Side-chain preferences in a minibinder for a UPF0102 protein

The target is UPF0102 protein D0T08_13225 from Emticicia: MAQHNETGNKAEEIAADFLIKKGYTILTRNYVFGKGEIDIIAKKDNWLIFVEVRARTEVIYGFPEQTISKAKASLIMKTAENYVYQKDWRGKIRFDIIAIIVGKNFEIRHFEDVFF

The starting binder is a 68-residue minibinder: QVFTLDEEEFLEIFEENHKLAEKLVKEIRKSGLSPEEIMKKIDAIYKLFFKFMREMFYIYLESKRAKQ

Backbone model:
Amino acid sequence: MAQHNETGNKAEEIAADFLIKKGYTILTRNYVFGKGEIDIIAKKDNWLIFVEVRARTEVIYGFPEQTISKAKASLIMKTAENYVYQKDWRGKIRFDIIAIIVGKNFEIRHFEDVFF
Amino acid sequence: QVFTLDEEEFLEIFEENHKLAEKLVKEIRKSGLSPEEIMKKIDAIYKLFFKFMREMFYIYLESKRAKQ
């Protein structure tokens, strides 16, 4: 139980550090609106990036194929919309996934411009 | 011409285009291509779907702001 939260928190810390090293500014983490949550919200140039962090034990070579439900899409879009409206953001918006592959060493896969 | 979207319209577009992407993925998986080629083509399909949906989300956000 504590191991799950600790692993997830470590994965988010790794993802945040990775983004900072790539020149992103971390604006907020664990942003919640209603039942929706976004793990990391970051900025780079005129891009506002909403980031989902996933911890995996298997190597990922391309975008992970997954079913994206209408309900999940609605939660993510309303959460992002709330942030955009609260900050009056007028620039570009992107959704990213960062997969932290847990093994002997951590591997990082950054999937830019993927929708929820 | 100004194209506008509300939440219901956005989600309908999302659902229809996601179904199309899934149909194309099924066809690619039956293609006889190597697993690496299949993954590459599936990646391309989802990138196109996601890019399109990102543009629809911009329109949705702008439509919301234009409401009086």

The site combines a target helix running through Lys70, Ser74, Met77, Glu81 and Tyr85, a loop from Gly62 to Ile68, and a largely nonpolar patch around Ile93, Phe95, Val114 and Phe115. The binder lays two helices across it. All structures and binding effects described here are computed predictions, not experimental measurements. Each round edits the current lead, initially the starting binder, and is judged against it.

Round 1, Y46F/F57Q/L61Q, is predicted to weaken binding sharply. In the lead, the binder's second helix sets Tyr46 against target Phe63, Phe57 against Met77, Ala80 and Phe95, and Leu61 against Glu81. The variant has no reliable pose, so its contacts cannot be read. Replacing two hydrophobic side chains with polar amides is a plausible cause.

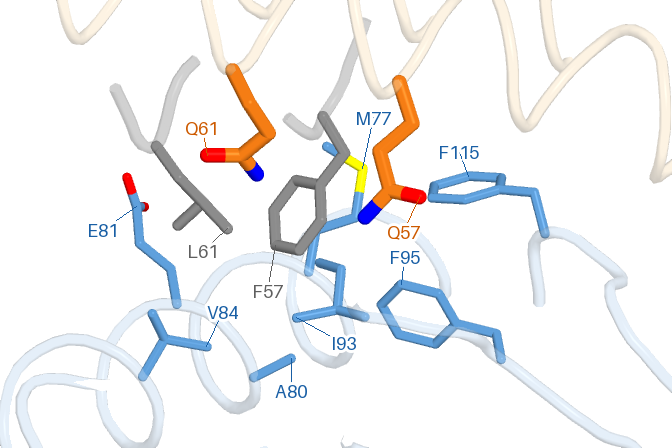
F57Q/L61Q near target Met77, Ala80, Glu81 and Phe95, with old side chains gray, new ones orange and target residues blue. Throughout, dashed lines are the polar contacts of just the one model drawn; the text counts only contacts that most of the models share.

In round 2, H18Q/Y46F/Y58M comes out ahead in the prediction and becomes the current lead. On the first helix, binder residue 18 shifts from target Ile68 to Thr67. Binder Phe46 keeps target Phe63 and adds Glu65, while Met58 stays against target Ile93 but gives up the tyrosine's backbone hydrogen bond and its contact with Lys92. A better fit along the target loop may explain the gain, though no edit is isolated.

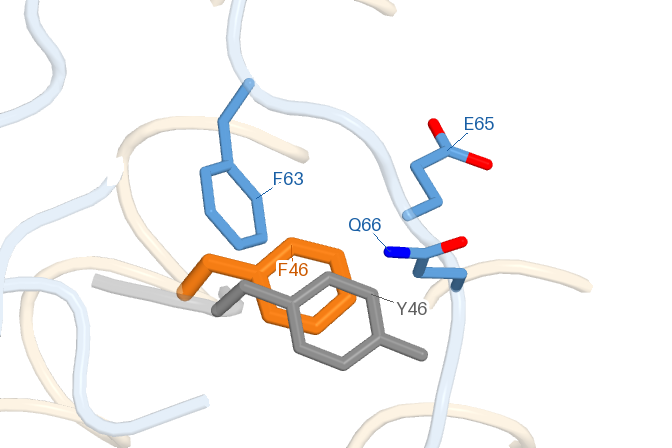
Y46F beside target Phe63, Glu65 and Gln66.

Round 3, Q18Y/R65Y, scores below the current lead. Binder Tyr18 trades target Thr67 for Ile68 and a hydrogen bond to the Glu65 backbone. Near the end of the second helix, Tyr65 still rests on target Tyr85 but loses the arginine's contact with Arg90 and hydrogen bond to the Trp89 backbone. That bond may be worth the cost of placing two positive charges close together.

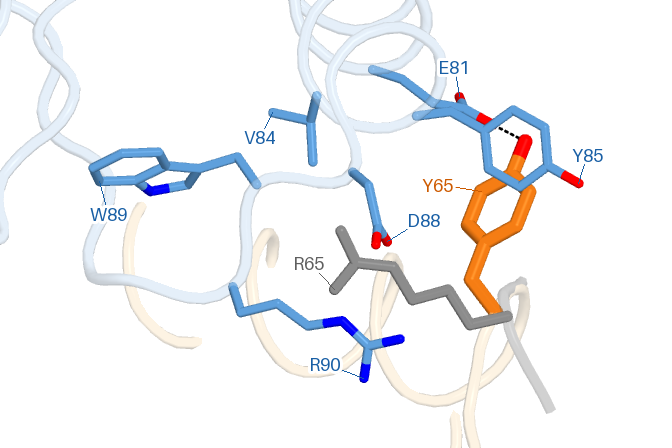
R65Y with target Tyr85, Trp89 and Arg90.

With E7L/R65Q in round 4, the modelled interaction gets weaker. Binder Glu7, early in the first helix, hydrogen-bonds to target Ser74 and forms a salt bridge with Lys78; leucine can do neither and leans on Met77. Binder Gln65 retains only target Tyr85. Polar links disappear at both ends of the interface, and either loss could be responsible.

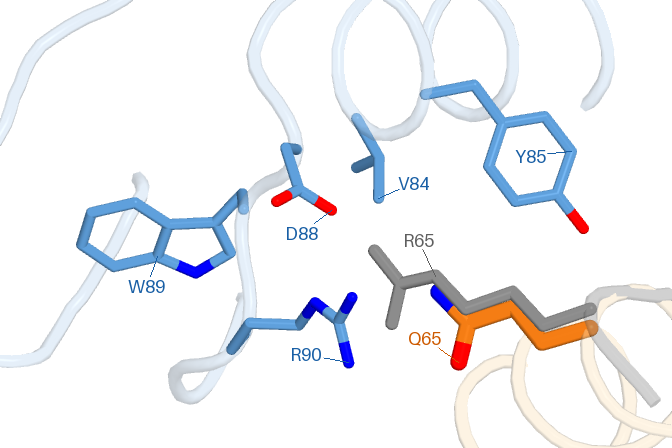
R65Q with target Tyr85, Trp89 and Arg90.

Round 5, I42V/R54F/L61F, leaves predicted binding about the same, and the lead stands. Binder Val42 settles against target Glu65. Binder Phe54 gives up the arginine's salt bridge to target Asp113 but lies against Arg94, Asp113 and Val114, while binder Phe61 turns from the target helix to Ile93. New packing may offset what is lost.

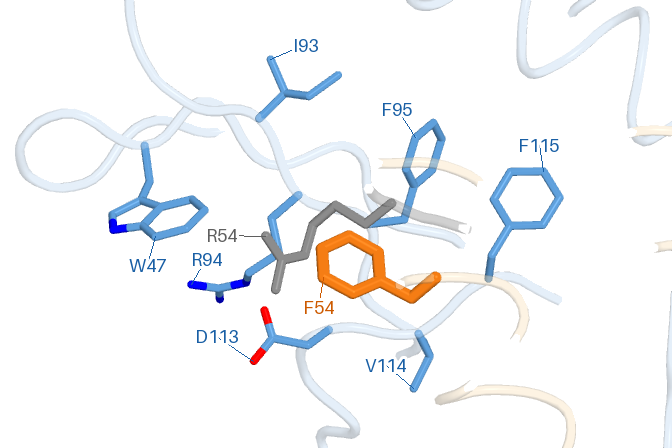
R54F among target Trp47, Arg94, Asp113 and Val114.

E7Q/D43E, in round 6, scores level with the current lead and is not kept. Binder Gln7 preserves the hydrogen bond to target Ser74 and replaces the Lys78 salt bridge with a hydrogen bond, while the longer binder Glu43 reaches target Phe63. Hydrogen bonding therefore seems more important than charge at position 7.

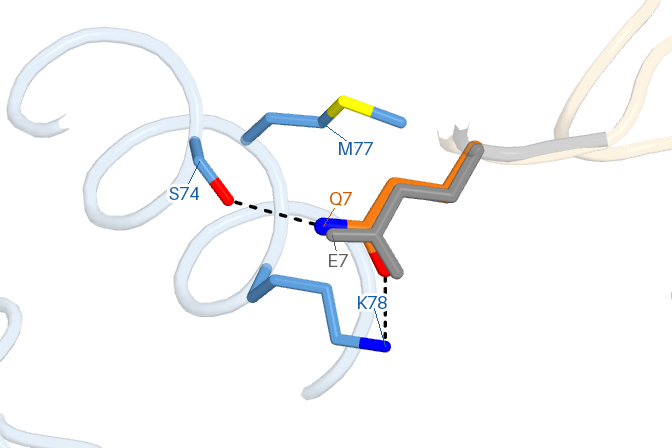
E7Q beside target Ser74, Met77 and Lys78.

Round 7, F50L/R65F, falls far behind in the prediction. Midway along the second helix, binder Leu50 keeps target Val114 and Phe115 but no longer reaches Phe63. Binder Phe65 lies on target Val84 and Tyr85 without the Trp89 hydrogen bond, and binder Leu61 and Lys64 lose hold of Tyr85. Both the center and the end of the interface appear to loosen.

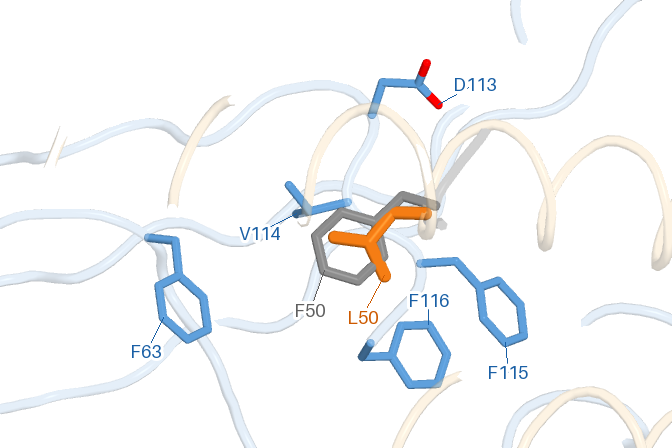
F50L among target Phe63, Val114 and Phe115.

In round 8, E22H/F50Y is predicted to strengthen binding and becomes the current lead. Binder His22, on the first helix, keeps a hydrogen bond to target Thr67 and adds one to the Gln66 backbone. Binder Tyr50 preserves the ring contacts with target Phe63, Val114 and Phe115, and binder Asp43 and Lys47 now engage Phe63 as well. The pair probably holds the target loop more securely.

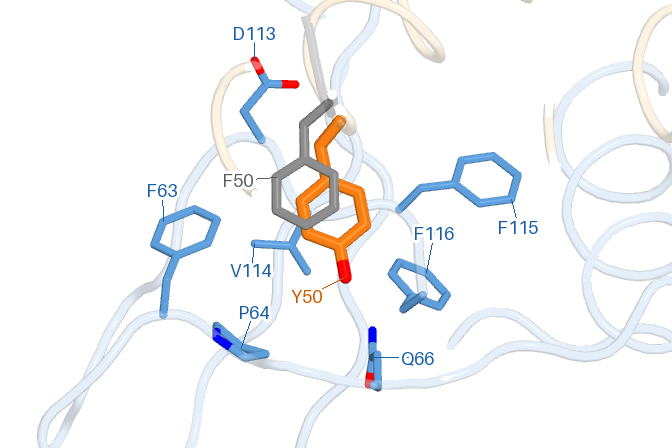
F50Y with target Phe63, Pro64, Val114 and Phe115.

Round 9, E7D/L11I/I42M, is predicted to diminish binding. The shorter binder Asp7 keeps the salt bridge to target Lys78 but misses Ser74 and Met77. Binder Ile11 loses target Ala73, and binder Met42 moves from target Glu65 to Phe63. Binder Gln18 and His22 also lose hydrogen bonds to the loop, suggesting that the first helix sits less well.

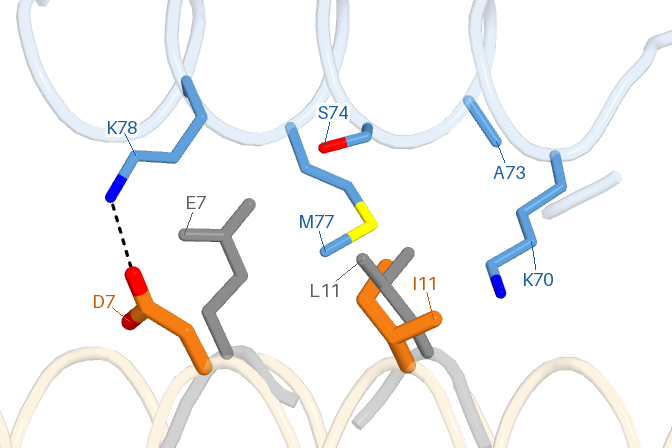
L11I/E7D along target Lys70, Ala73, Ser74, Met77 and Lys78.

The modelled interaction also gets weaker with F46R/Y50K in round 10. Binder Arg46 shifts from target Glu65 to Phe63 without forming a salt bridge, and binder Lys50 keeps only target Val114. A thin, charged chain is likely a poor substitute for a ring between the target's Phe63 and Phe115.

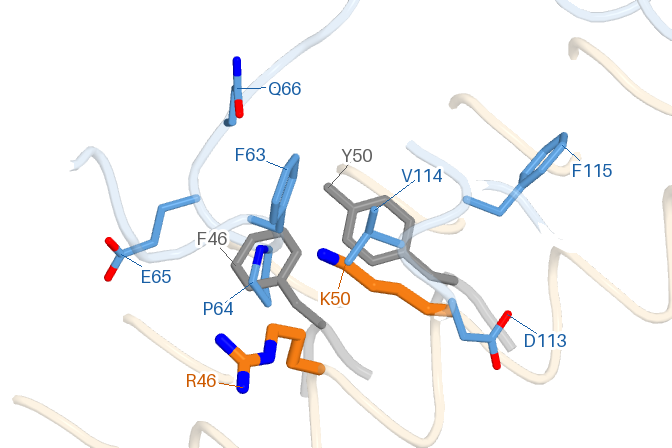
Y50K/F46R near target Phe63, Glu65, Val114 and Phe115.

Round 11, V2K/M39Q, makes no appreciable difference to predicted binding, so the lead stays. Binder residue 2, in the terminal loop, has no lasting target contact in either form. Binder residue 39, early in the second helix, merely shifts from target Tyr61 to Gly62 at the rim of the site.

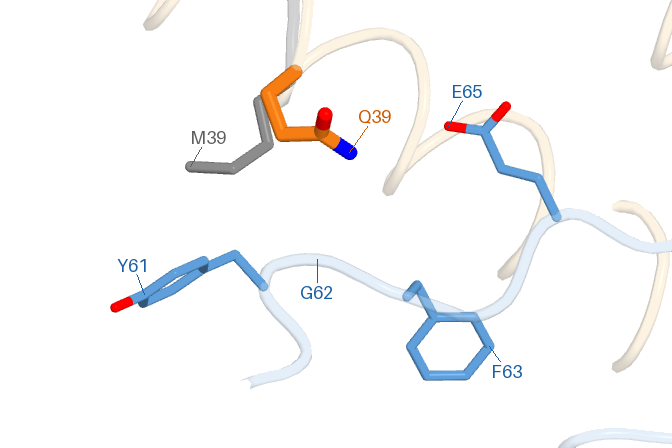
M39Q beside target Tyr61 and Gly62.

K51R/K64N, in round 12, scores above the current lead and replaces it. Binder residue 51 only grazes target Asp113, before and after. Binder Asn64 gives up the lysine's salt bridge to target Glu81, while neighboring binder Arg65 gains a backbone hydrogen bond with target Tyr85. The helix end may seat better, but the contacts do not fully explain the gain.

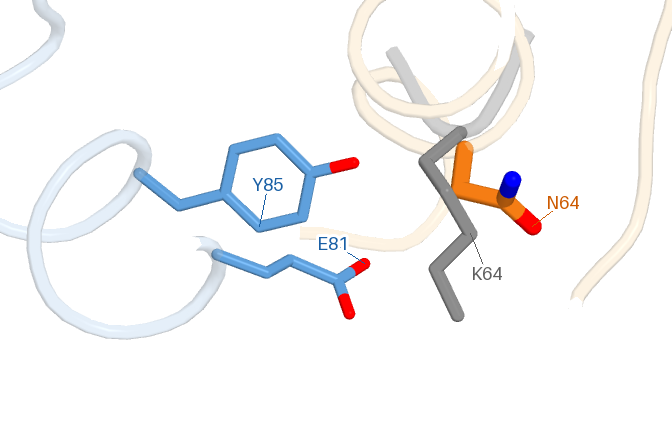
K64N near target Glu81 and Tyr85.

Round 13, E12D/K67A, finishes even in the prediction and is set aside. Binder Asp12 and Glu15 each gain a salt bridge to target Lys70, while binder residue 67 remains clear of the target. These ion pairs may be too exposed to water to contribute much.

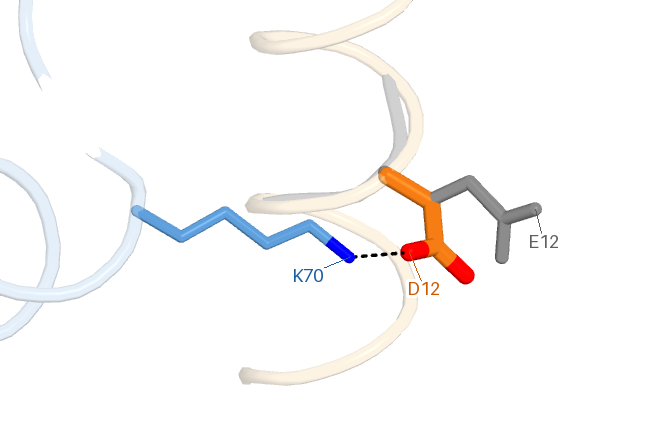
E12D beside target Lys70.

Predicted binding holds steady with M39Q/I42V in round 14, and the lead is unchanged. Binder Gln39 sits closer against target Gly62 than the methionine does, and binder Val42 meets target Glu65 just as isoleucine does. This rim seems tolerant of modest changes.

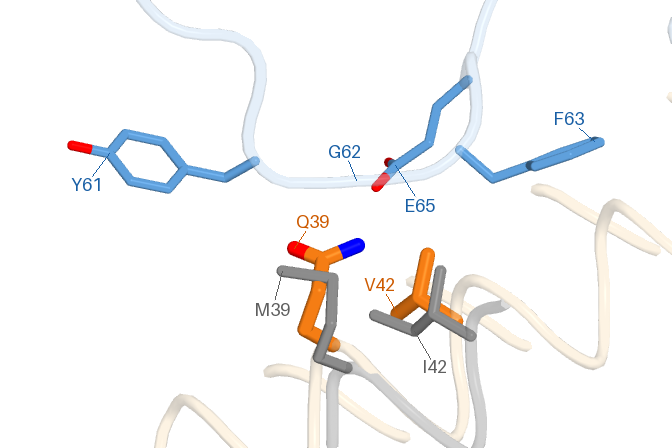
M39Q/I42V near target Gly62 and Glu65.

Round 15, E8Q/M39Q, also scores alongside the lead and is not adopted. Binder residue 8 loses a marginal contact with target Lys70, and binder Gln39 again meets target Gly62. The salt bridge from binder Glu15 to target Lys70 reappears without evident benefit.

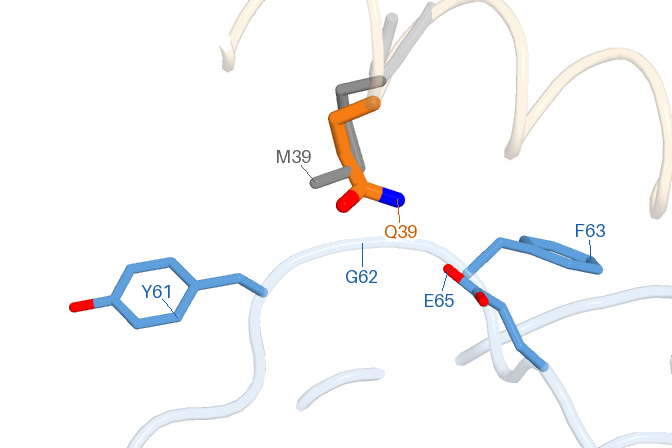
M39Q next to target Tyr61, Gly62 and Phe63.

In round 16, E12D/I42V/L48D leaves the modelled interaction essentially unchanged, and the lead remains. Binder Asp12 pairs with target Lys70, and binder Val42 stays on target Glu65. Binder residue 48 makes no lasting target contact, which probably explains why it accepts a charge.

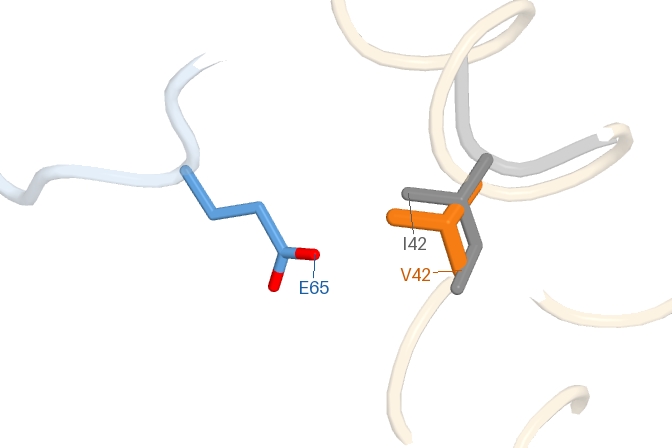
I42V beside target Glu65.

Round 17, Y60H/R65W, comes out behind in the prediction. Binder His60 keeps the hydrogen bond to target Glu81 but packs only against Met77. Binder Trp65 spreads over target Val84, Tyr85, Asp88 and Arg90, yet loses the arginine's salt bridge to Asp88 and its hydrogen bonds with Tyr85 and Trp89. Bulk apparently cannot replace those polar links, though His60 may share the blame.

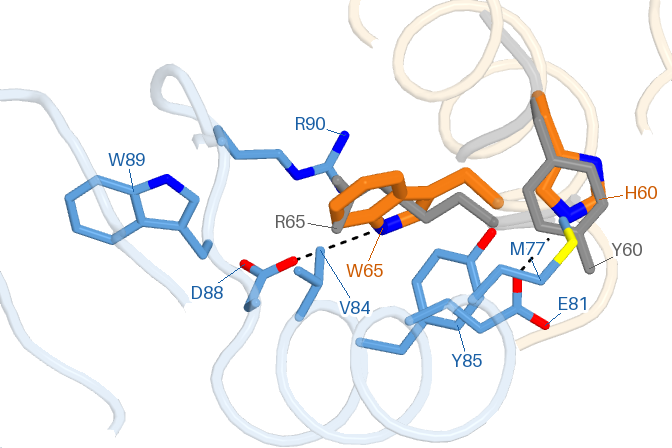
R65W/Y60H near target Met77, Glu81, Tyr85, Asp88 and Trp89.

M39A/L61Y/Q68K, in round 18, is predicted to weaken binding greatly. Binder Ala39 loses a faint contact with target Gly62. Binder Tyr61 keeps target Glu81 and Val84 but loses Tyr85, as does binder Arg65, while the terminal binder Lys68 takes up Tyr85 and pairs with Glu81. The helix end seems displaced. Size alone is an unlikely explanation, since phenylalanine at 61 is tolerated in round 5; the hydroxyl or the new lysine may be involved.

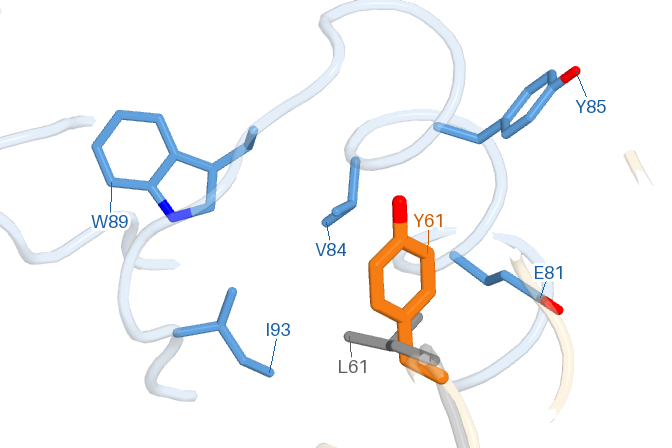
L61Y among target Glu81, Val84 and Tyr85.

Round 19, M39L/F46W, neither boosts nor diminishes predicted binding noticeably, and is not kept. Binder Leu39 only skims target Gly62. Binder Trp46 keeps target Glu65 and adds Gln66, which binder Gln18, Phe49 and Tyr50 also reach. The larger ring fits but brings no clear advantage.

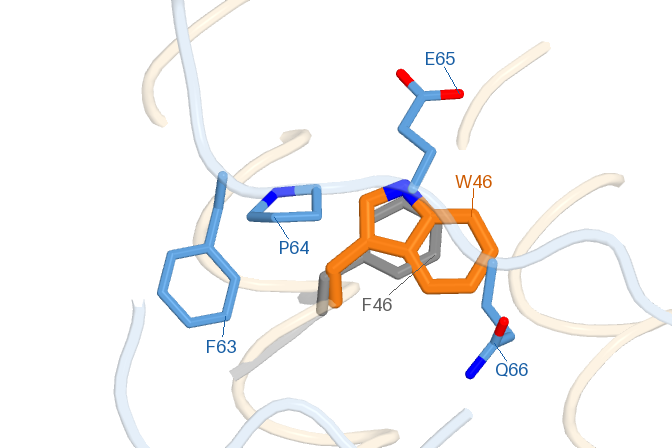
F46W with target Phe63, Glu65 and Gln66.

The best design is the lead from round 12, carrying H18Q/E22H/Y46F/F50Y/K51R/Y58M/K64N. It scores far above the starting binder in the prediction, with a confidently modelled interface.

Its sequence is: QVFTLDEEEFLEIFEENQKLAHKLVKEIRKSGLSPEEIMKKIDAIFKLFYRFMREMFMIYLESNRAKQ

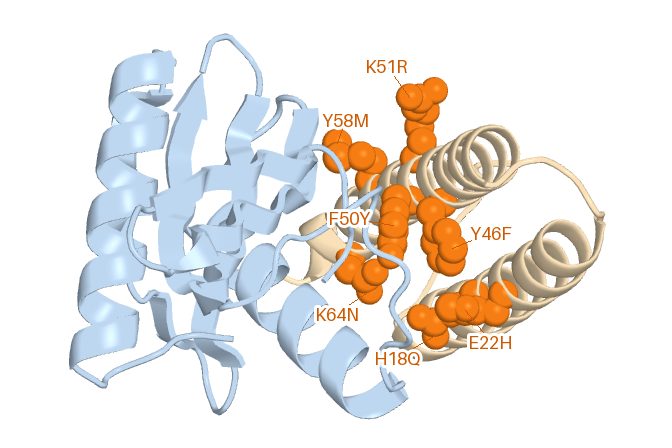
The final complex, with the target pale blue, the binder pale orange and side chains that differ from the start as orange spheres.

The predictions favor a hydrophobic center with well-placed hydrogen bonds around it. Binder Phe10, Leu11, Phe14, Phe57 and Tyr60 cover the target surface around Ala73, Met77, Phe95 and Phe115, with Met58 on Ile93. Binder position 50 appears to need an aromatic ring spanning target Phe63, Val114 and Phe115; the best design's tyrosine also hydrogen-bonds to the Pro64 backbone. Along that target loop, the favored binder combination is Gln18 and His22 as hydrogen-bond partners, with a ring at 46.

At the ends, the predictions favor binder glutamate or glutamine at 7 to reach target Ser74 and Lys78, leucine at 61 against Val84 and Tyr85, and arginine at 65 for Asp88 and the Trp89 backbone. Every variant replacing that arginine falls behind, though always with another edit present. Other changes to avoid, with the same caveat, are leucine or lysine at binder position 50, leucine or aspartate at 7, glutamine at 57, and glutamine or tyrosine at 61. Extra salt bridges to target Lys70 and conservative changes at the rim offer little predicted gain.